# Design review of a minibinder against an L,D-TPase catalytic domain-containing protein

The target was an L,D-TPase catalytic domain-containing protein from Alphaproteobacteria, possibly a single domain of it.

Target sequence: MVNLVLTSPTTLMFGTKEYPCATGLGGIKEAKVEGDKATPAGIFGLRYIFYRPDKVETAPSNRLSCRQLTKNDGWCDDPKDPRYNNHIRLPYHARHEKLWREEDDVYDIIVVTTHNSMPVIPNNGSAIFLHVARENYVPTEGCIALSKPDLLEILKGVVPSTQLIVPKL

Starting binder sequence: QSAEEKFREKLRIYLKYDKEMEKLQREEEKARANGDDDEFDEEFDEKFEELMDKYNKKGRKVQNR

Here is the predicted structure of the unmutated complex.
């Protein structure tokens, strides 16, 4: 079994391969709260993938479900909303992120994880994805980010049972 | 019983949830295209809450074993 293991705030291992990454500006926390910019510690699953069909020519995986991102896709980050930490369609009445970004490439590929879902607990954090890193691996708001080529390479190898392991550091 | 077995069982539940959620979202999108009424938002809010409650219970059940 080959898993993703965050071995430092800037290093993600996939099996024996080492990848540079960015993590949350707030560090690694077991008890994450919404807005603390922390990457949650824990063991998570990979659920499905959004990708920009205009920037990523083919589905990033043939083993995980892939969905073409549209301008109407959002993610609810309002802890008071019933759909907190779920995919939503735009327009939407509660606080949310737009997943179709015009000004950068960070959401060209989005891997949805099992963090704070089933059950969803209000204020325990939202939108913890794997996504594309900013230039120079600038820290994230809590996600784990990799270069687009590295993320694409990893996604060719992941399977539904692949674990994302974030140790307490 | 084991943590690995619970993880795999939850993944099967997530797969079903994600498919049902996607289906409900497509239904909402179609309803909005036919009418831009706030009444549709309330009806679909109830449907989403029922779906999420169903799967939150399933997830807790796996956690508690």
């Amino acid at each position: 079994m080959v898993n993703l293991v965050l071995t430092s705030p800037t290093t993600l291992m996939f099996g024996t391969k080492e990848y540079p990454c960015a993590t949350g500006l707030g560090g690694i926390k077991e008890a994450k709260v919404e807005g603390d910019k922390a990457t949650p510690a824990g063991i998570f699953g990979l659920r499905y993938i959004f990708y920009r069909p205009d920037k990523v020519e083919t589905a990033p995986s043939n083993r995980l479900s892939c969905r073409q991102l549209t301008k109407n896709d959002g993610w609810c980050d309002d802890p008071k909303d019933p759909r907190y930490n779920n995919h939503i369609r735009l327009p939407y009445h509660a606080r949310h992120e737009k997943l179709w970004r015009e000004e950068d490439d960070v959401y060209d590929i989005i891997v949805v994880t099992t963090h704070n879902s089933m059950p969803v607990i209000p204020n325990n954090g939202s939108a913890i994805f794997l996504h594309v890193a900013r230039e120079n691996y600038v820290p994230t708001e809590g996600c784990i980010a990799l270069s687009k080529p590295d993320l694409l390479e990893i996604l060719k190898g992941v399977v539904p049972s692949t674990q994302l392991i974030v140790p307490k550091l | 019983q084991s943590a690995e077995e619970k993880f795999r069982e939850k993944l099967r539940i997530y797969l079903k949830y994600d498919k049902e959620m996607e289906k409900l979202q497509r239904e909402e999108e179609k309803a909005r295209a036919n009418g831009d009424d706030d009444e549709f938002d309330e009806e679909f809010d109830e449907k989403f809450e029922e779906l999420m409650d169903k799967y939150n219970k399933k997830g807790r059940k796996v956690q508690n074993r």

Every structure and effect reported here was predicted by computer, and none was measured.

Mutant 1. Our calculations indicated that Arg60Phe disfavored complex formation relative to the starting design, which remained the running best. Arg60, in the binder's second helix, had rested against Pro119 in a target loop, whereas phenylalanine found no lasting partner. The rigid ring may have suited this spot poorly, although the lost contact alone need not explain the result.

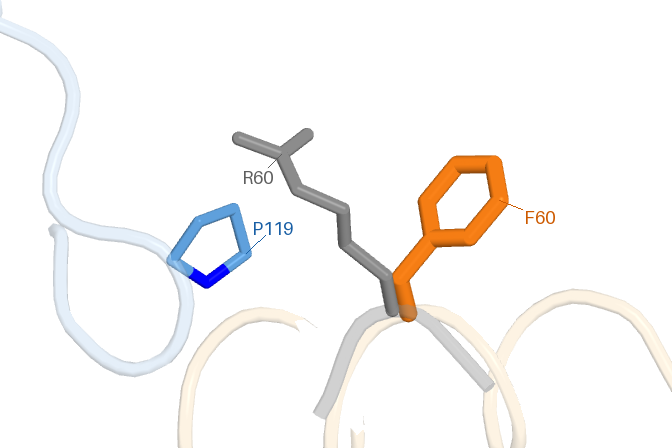
Arg60Phe near target Pro119, with the old side chain gray, the new one orange and target residues blue. Only one of the repeated predictions is pictured each time, with dashes for its possible hydrogen bonds; the text counts only contacts that most of the models share.

Mutant 2. The predicted effect of Phe7Trp on binding was neutral, and it was not kept. Phe7, in the first helix, lay over the target's strand residues Phe44, Gly45 and Gln163. The larger indole also reached target Ile43 and Ser161 and hydrogen-bonded to the Ser161 backbone. Meanwhile, binder Lys10 and Tyr14 lost hydrogen bonds to the backbone of target Met118 and Thr114, respectively, which may have offset the gain.

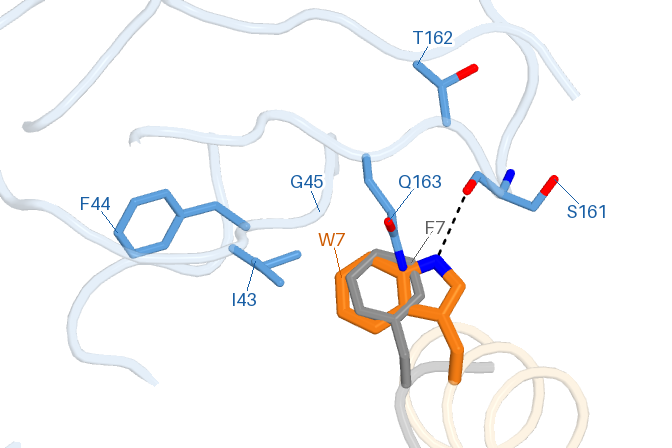
Phe7Trp with target Ile43, Phe44, Gly45, Ser161, Thr162 and Gln163.

Mutant 3. With Ile13Val+Tyr55Phe, the binder was predicted to be looser than the running best, and the pair was dropped. These positions, one on each helix, both touched the target's loop residue Met118 before and after substitution. The changes removed a methylene group and a hydroxyl, but the contacts neither explained the decline nor showed which mattered.

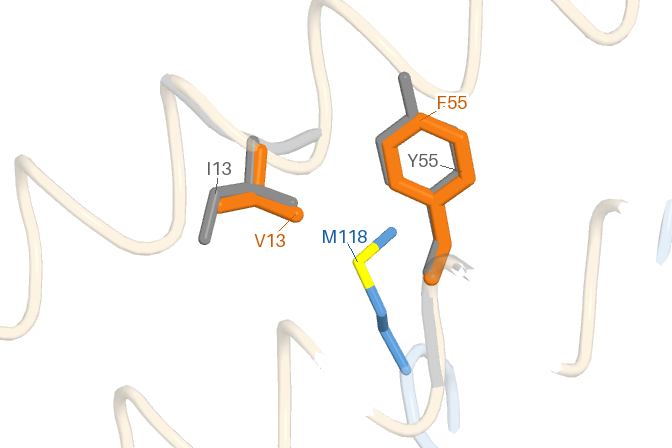
Ile13Val+Tyr55Phe with target Met118.

Mutant 4. Our calculations indicated that Glu22Asp was neutral toward complex formation, so glutamate stayed. From the first helix, both acids lay against the target's strand residue Arg67 and formed a salt bridge with it. The long, flexible arginine could presumably accommodate the shorter side chain.

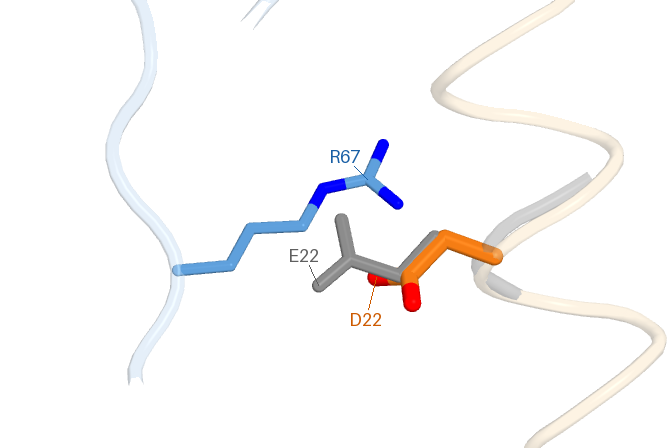
Glu22Asp with target Arg67.

Mutant 5. The computed effect of Glu29Lys on binding was detrimental, and it was discarded. Glu29, farther along the first helix, had formed a hydrogen bond with target Asn72 and a salt bridge with target Arg89. Lysine lost both and placed a positive charge near that arginine. Repulsion was a plausible cause, perhaps more so than the missing bonds.

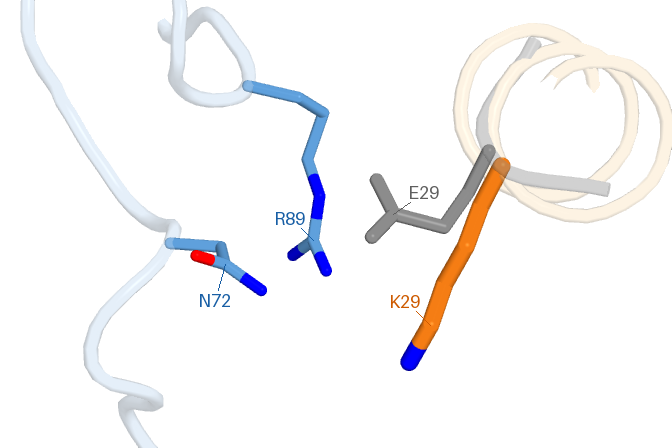
Glu29Lys with target Asn72 and Arg89.

Mutant 6. Arg8Tyr gave a binder predicted to be on par with the running best and was not adopted. Arg8, early in the first helix, had only grazed target Met1 and Ser161. Tyrosine settled against Ser161, but covering a small polar residue at the edge of the site apparently added little.

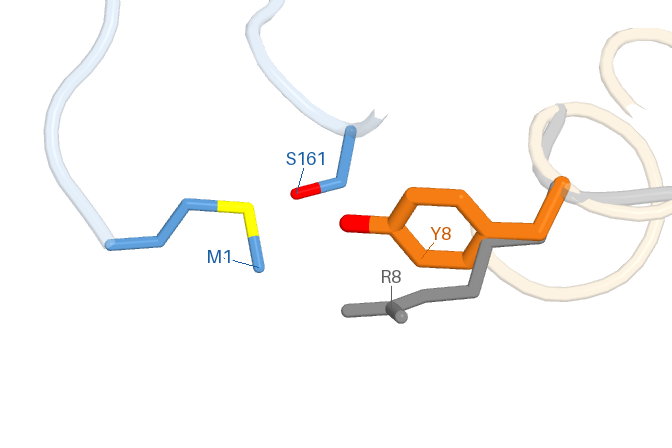
Arg8Tyr with target Met1 and Ser161.

Mutant 7. Our calculations indicated that Tyr14Gln favored complex formation, and this mutant became the running best. From the first helix, Tyr14 had contacted target Arg47, Thr114, Ser117 and Met118, with hydrogen bonds to Ser117 and to the backbone of Thr114 and Ser117. Glutamine kept only the Arg47 and Met118 contacts and the bond to the Ser117 side chain. Binder Leu15 and Asp18 now lay against target Arg47, while binder Tyr17 left target Met118. The slimmer polar side chain may have let the helix seat better around Arg47, even with fewer interactions of its own.

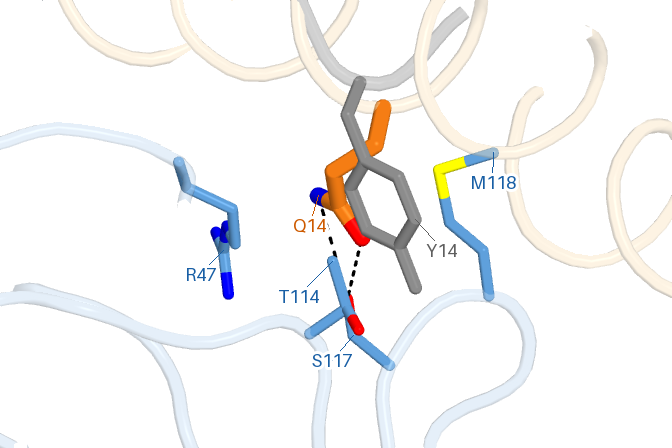
Tyr14Gln with target Arg47, Thr114, Ser117 and Met118.

Mutant 8. The modelled effect of Leu11Met+Leu15Lys on binding was neutral, and neither was retained. In the first helix, methionine turned the glancing contacts of Leu11 into firmer ones with target Gly45 and Thr114, while lysine gave up the contact of Leu15 with target Arg47. Binder Lys10 also gained a hydrogen bond to the target's Ser117 backbone, and binder Met52 left target Arg83. Gains and losses may have cancelled.

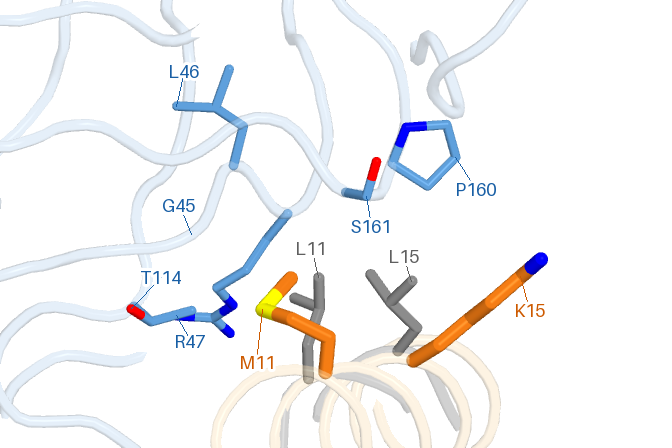
Leu11Met+Leu15Lys with target Gly45, Leu46, Arg47, Thr114, Pro160 and Ser161.

Mutant 9. With Gln25Lys, predicted binding was comparable to that of the running best, which was left unchanged. Gln25, in the first helix, had hydrogen-bonded to both the side chain and backbone of the target's strand residue His87. Lysine still touched His87 but exchanged those bonds for a salt bridge with target Asp73. Elsewhere, binder Glu29 and Asp45 lost their bridges to target Arg89 and Arg83, respectively, and binder Arg32 approached the similarly charged Arg89. The new ion pair thus seemed to come at the expense of others.

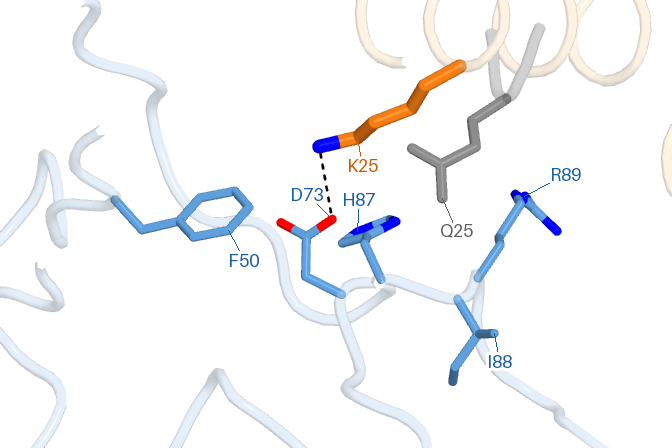
Gln25Lys with target Phe50, Asp73, His87, Ile88 and Arg89.

Mutant 10. Our calculations indicated that Phe7Trp+Glu22Met was neutral toward complex formation, and the pair was set aside. Tryptophan covered the same target residues as Phe7 now did, Ile43, Phe44, Gly45 and Gln163, and added a hydrogen bond to the Ile43 backbone. Methionine stayed against target Arg67 but could form no salt bridge. Since Phe7Trp alone had been neutral earlier, that bridge appeared dispensable.

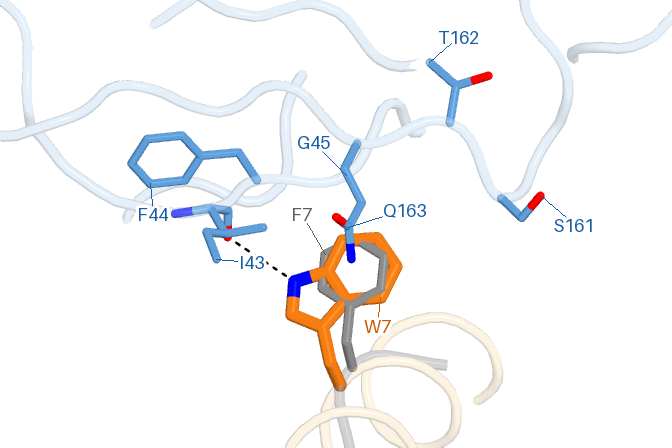
Phe7Trp with target Ile43, Phe44, Gly45, Ser161, Thr162 and Gln163.

Mutant 11. The predicted effect of Ile13Val alone was neutral, and isoleucine stayed. The smaller branched side chain preserved the hydrophobic contact with target Met118. This cast suspicion on Tyr55Phe, or on the combination, in mutant 3, although that mutant had been built before Tyr14Gln was adopted.

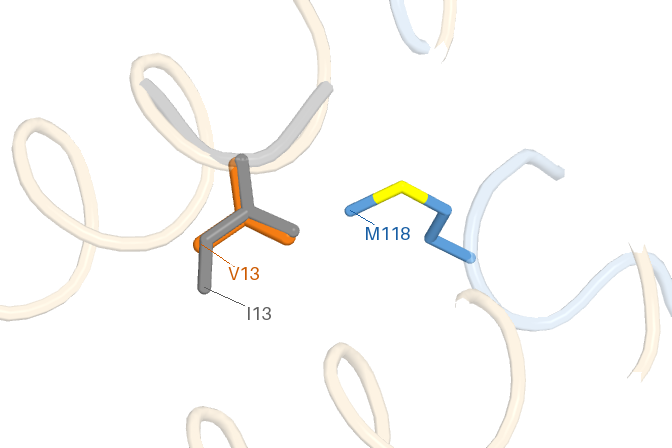
Ile13Val with target Met118.

Mutant 12. Phe7Ser yielded a binder expected to hold about as tightly as the running best and was not carried forward. Serine gave up the ring's contacts with target Ile43, Phe44, Gly45 and Gln163 and instead hydrogen-bonded to the Ile43 backbone. Binder Glu4 gained a backbone hydrogen bond with target Gln163, and binder Leu11 moved against target Gly45. These neighbors may have compensated, and position 7 seemed not to require an aromatic residue.

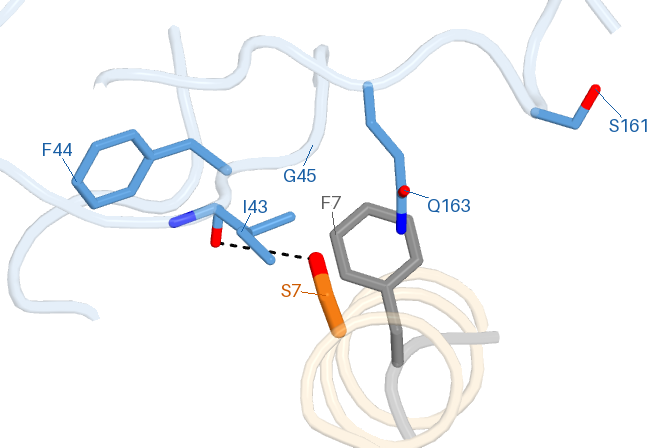
Phe7Ser with target Ile43, Phe44, Gly45, Ser161 and Gln163.

Mutant 13. Our calculations indicated that Gln25Met+Glu28Phe neither favored nor disfavored complex formation, so the running best stood. Methionine replaced the hydrogen bonds to target His87 with nonpolar contact along His87, Ile88 and Arg89. One helical turn away, phenylalanine lost the salt bridge that Glu28 had made with the target's loop residue Arg83 and found no stable replacement. A gain could have masked a loss, or both could have been inconsequential.

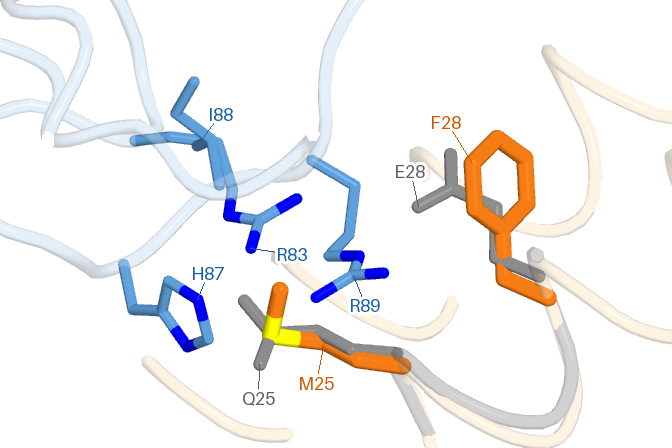
Gln25Met+Glu28Phe with target Arg83, His87, Ile88 and Arg89.

Mutant 14. The computed effect of Asp18Asn+Glu29Leu on binding was strongly detrimental, and the pair was rejected. Asp18, midway along the first helix, had contacted the target's strand residues Arg47 and Tyr48, with a salt bridge to Arg47 and a backbone hydrogen bond with target Arg67. Uncharged asparagine merely brushed Arg47, and Leu29 lost the bridge to target Arg89 without a new partner. The binder shifted on the target, and its Lys10 and Leu15 lost their interactions with target Met118 and Arg47, respectively. Because mutant 9 had tolerated losing the Arg89 bridge, Asp18Asn was the likelier cause, but it was not tested alone.

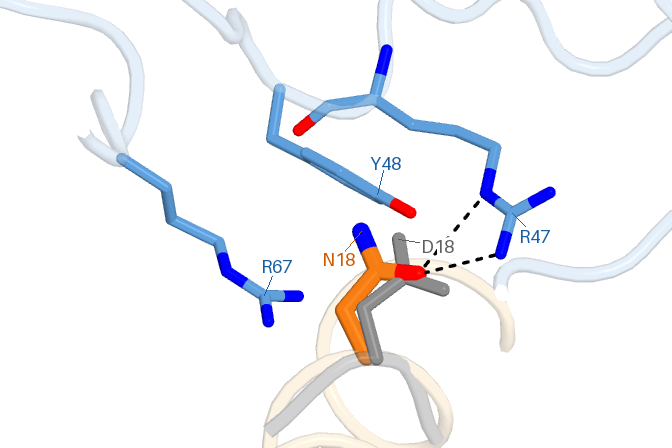
Asp18Asn with target Arg47, Tyr48 and Arg67.

Mutant 15. With Glu22Lys, the binder was predicted to match the running best, and the substitution was not kept. Lysine still lay along target Arg67, although the salt bridge had given way to neighboring positive charges. Aspartate, methionine and lysine all preserved that side-chain contact, suggesting that charge mattered little at position 22.

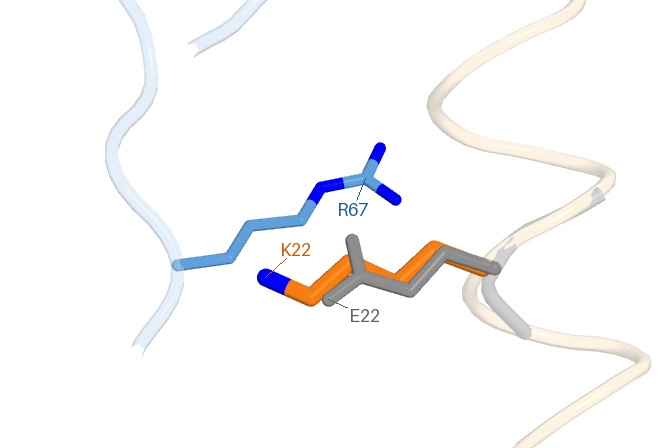
Glu22Lys with target Arg67.

Mutant 16. Our calculations indicated that Glu29Trp+Met52His was neutral toward complex formation, and neither was adopted. Tryptophan lay against target Arg89 in place of the salt bridge. In the second helix, Met52 had touched target Pro82 and Arg83, whereas histidine hydrogen-bonded to target Asn86 and contacted target Met118 and Val120. Binder Lys10 and Ile13 lost their interactions with Met118, while binder Tyr17 regained contact with it. The result supported the inference that position 29 could do without a negative charge, at least in this pairing.

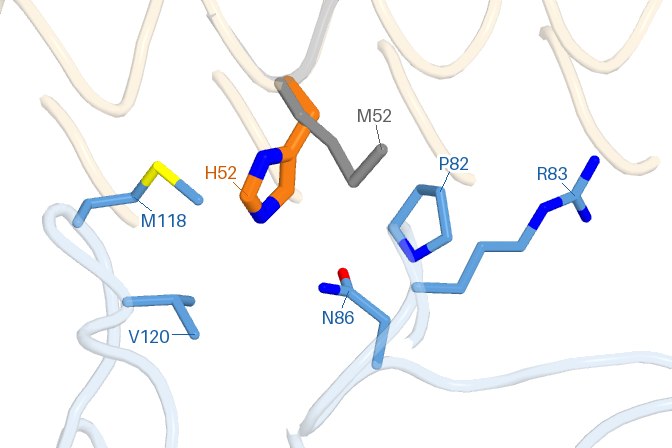
Met52His with target Pro82, Arg83, Asn86, Met118 and Val120.

Mutant 17. The predicted effect of Gln25Leu+Asp41Arg on binding was favorable, and this mutant became the running best. Leucine traded the hydrogen bonds of Gln25 to target His87 for nonpolar contact across His87, Ile88 and Arg89. In the second helix, Asp41 had lacked a consistent partner, but the longer arginine reached the target's loop residue His93, resting against it and forming a hydrogen bond. Better hydrophobic fit and a wider footprint could both have helped, and neither substitution was isolated. Methionine had touched the same residues as leucine in mutant 13 without a net gain.

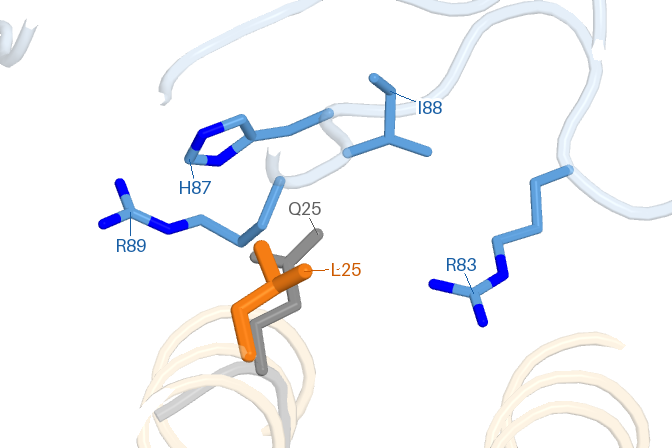
Gln25Leu with target Arg83, His87, Ile88 and Arg89.

Mutant 18. Glu4Phe+Arg60Ala gave a binder predicted to be level with the running best and was not retained. Near the start of the first helix, phenylalanine contacted target Met1 and Gln163, where Glu4 had no regular partner. Alanine lost the contact of Arg60 with target Pro119. Either the new contact made up for that loss, or the decline in mutant 1 reflected something particular to phenylalanine at position 60.

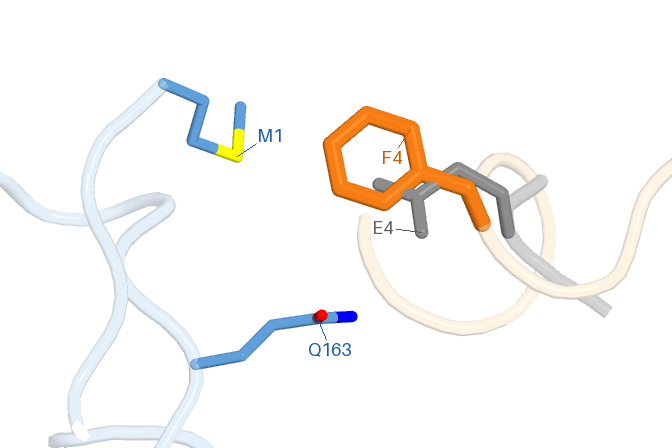
Glu4Phe with target Met1 and Gln163.

The best design overall was mutant 17, which carried Tyr14Gln+Gln25Leu+Asp41Arg. It was predicted to bind better than the starting design, and its interface was modelled with confidence.

Final binder sequence: QSAEEKFREKLRIQLKYDKEMEKLLREEEKARANGDDDEFREEFDEKFEELMDKYNKKGRKVQNR

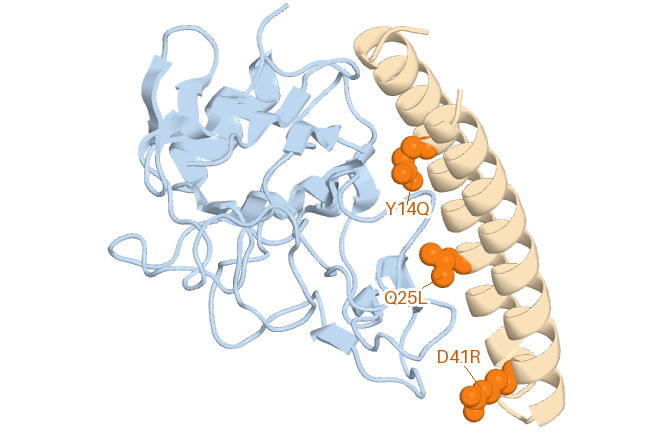
The whole final complex, with the target pale blue, the binder pale orange and the side chains that differ from the start as orange spheres.

The predictions favored a first helix anchored around target Arg47, with an acid at binder position 18 and glutamine rather than tyrosine at 14. They also favored leucine at 25, over target His87, Ile88 and Arg89, together with arginine at 41, reaching target His93. In the best design, binder Lys10, Ile13 and Tyr55 surrounded target Met118, with Asn56 and Arg60 against target Pro119. Binder Glu28 and Asp45 paired with target Arg83, beside nonpolar contacts from binder Phe48 and Met52, and binder Glu29 paired with target Arg89, though none of these was shown to be essential.

Binder positions 7 and 22 accepted very different side chains, and added aromatic bulk at 4, 7 or 8 brought no net predicted benefit. The calculations argued against lysine at 29, phenylalanine at 60, Ile13Val+Tyr55Phe and, most strongly, removing the acids at 18 and 29 together.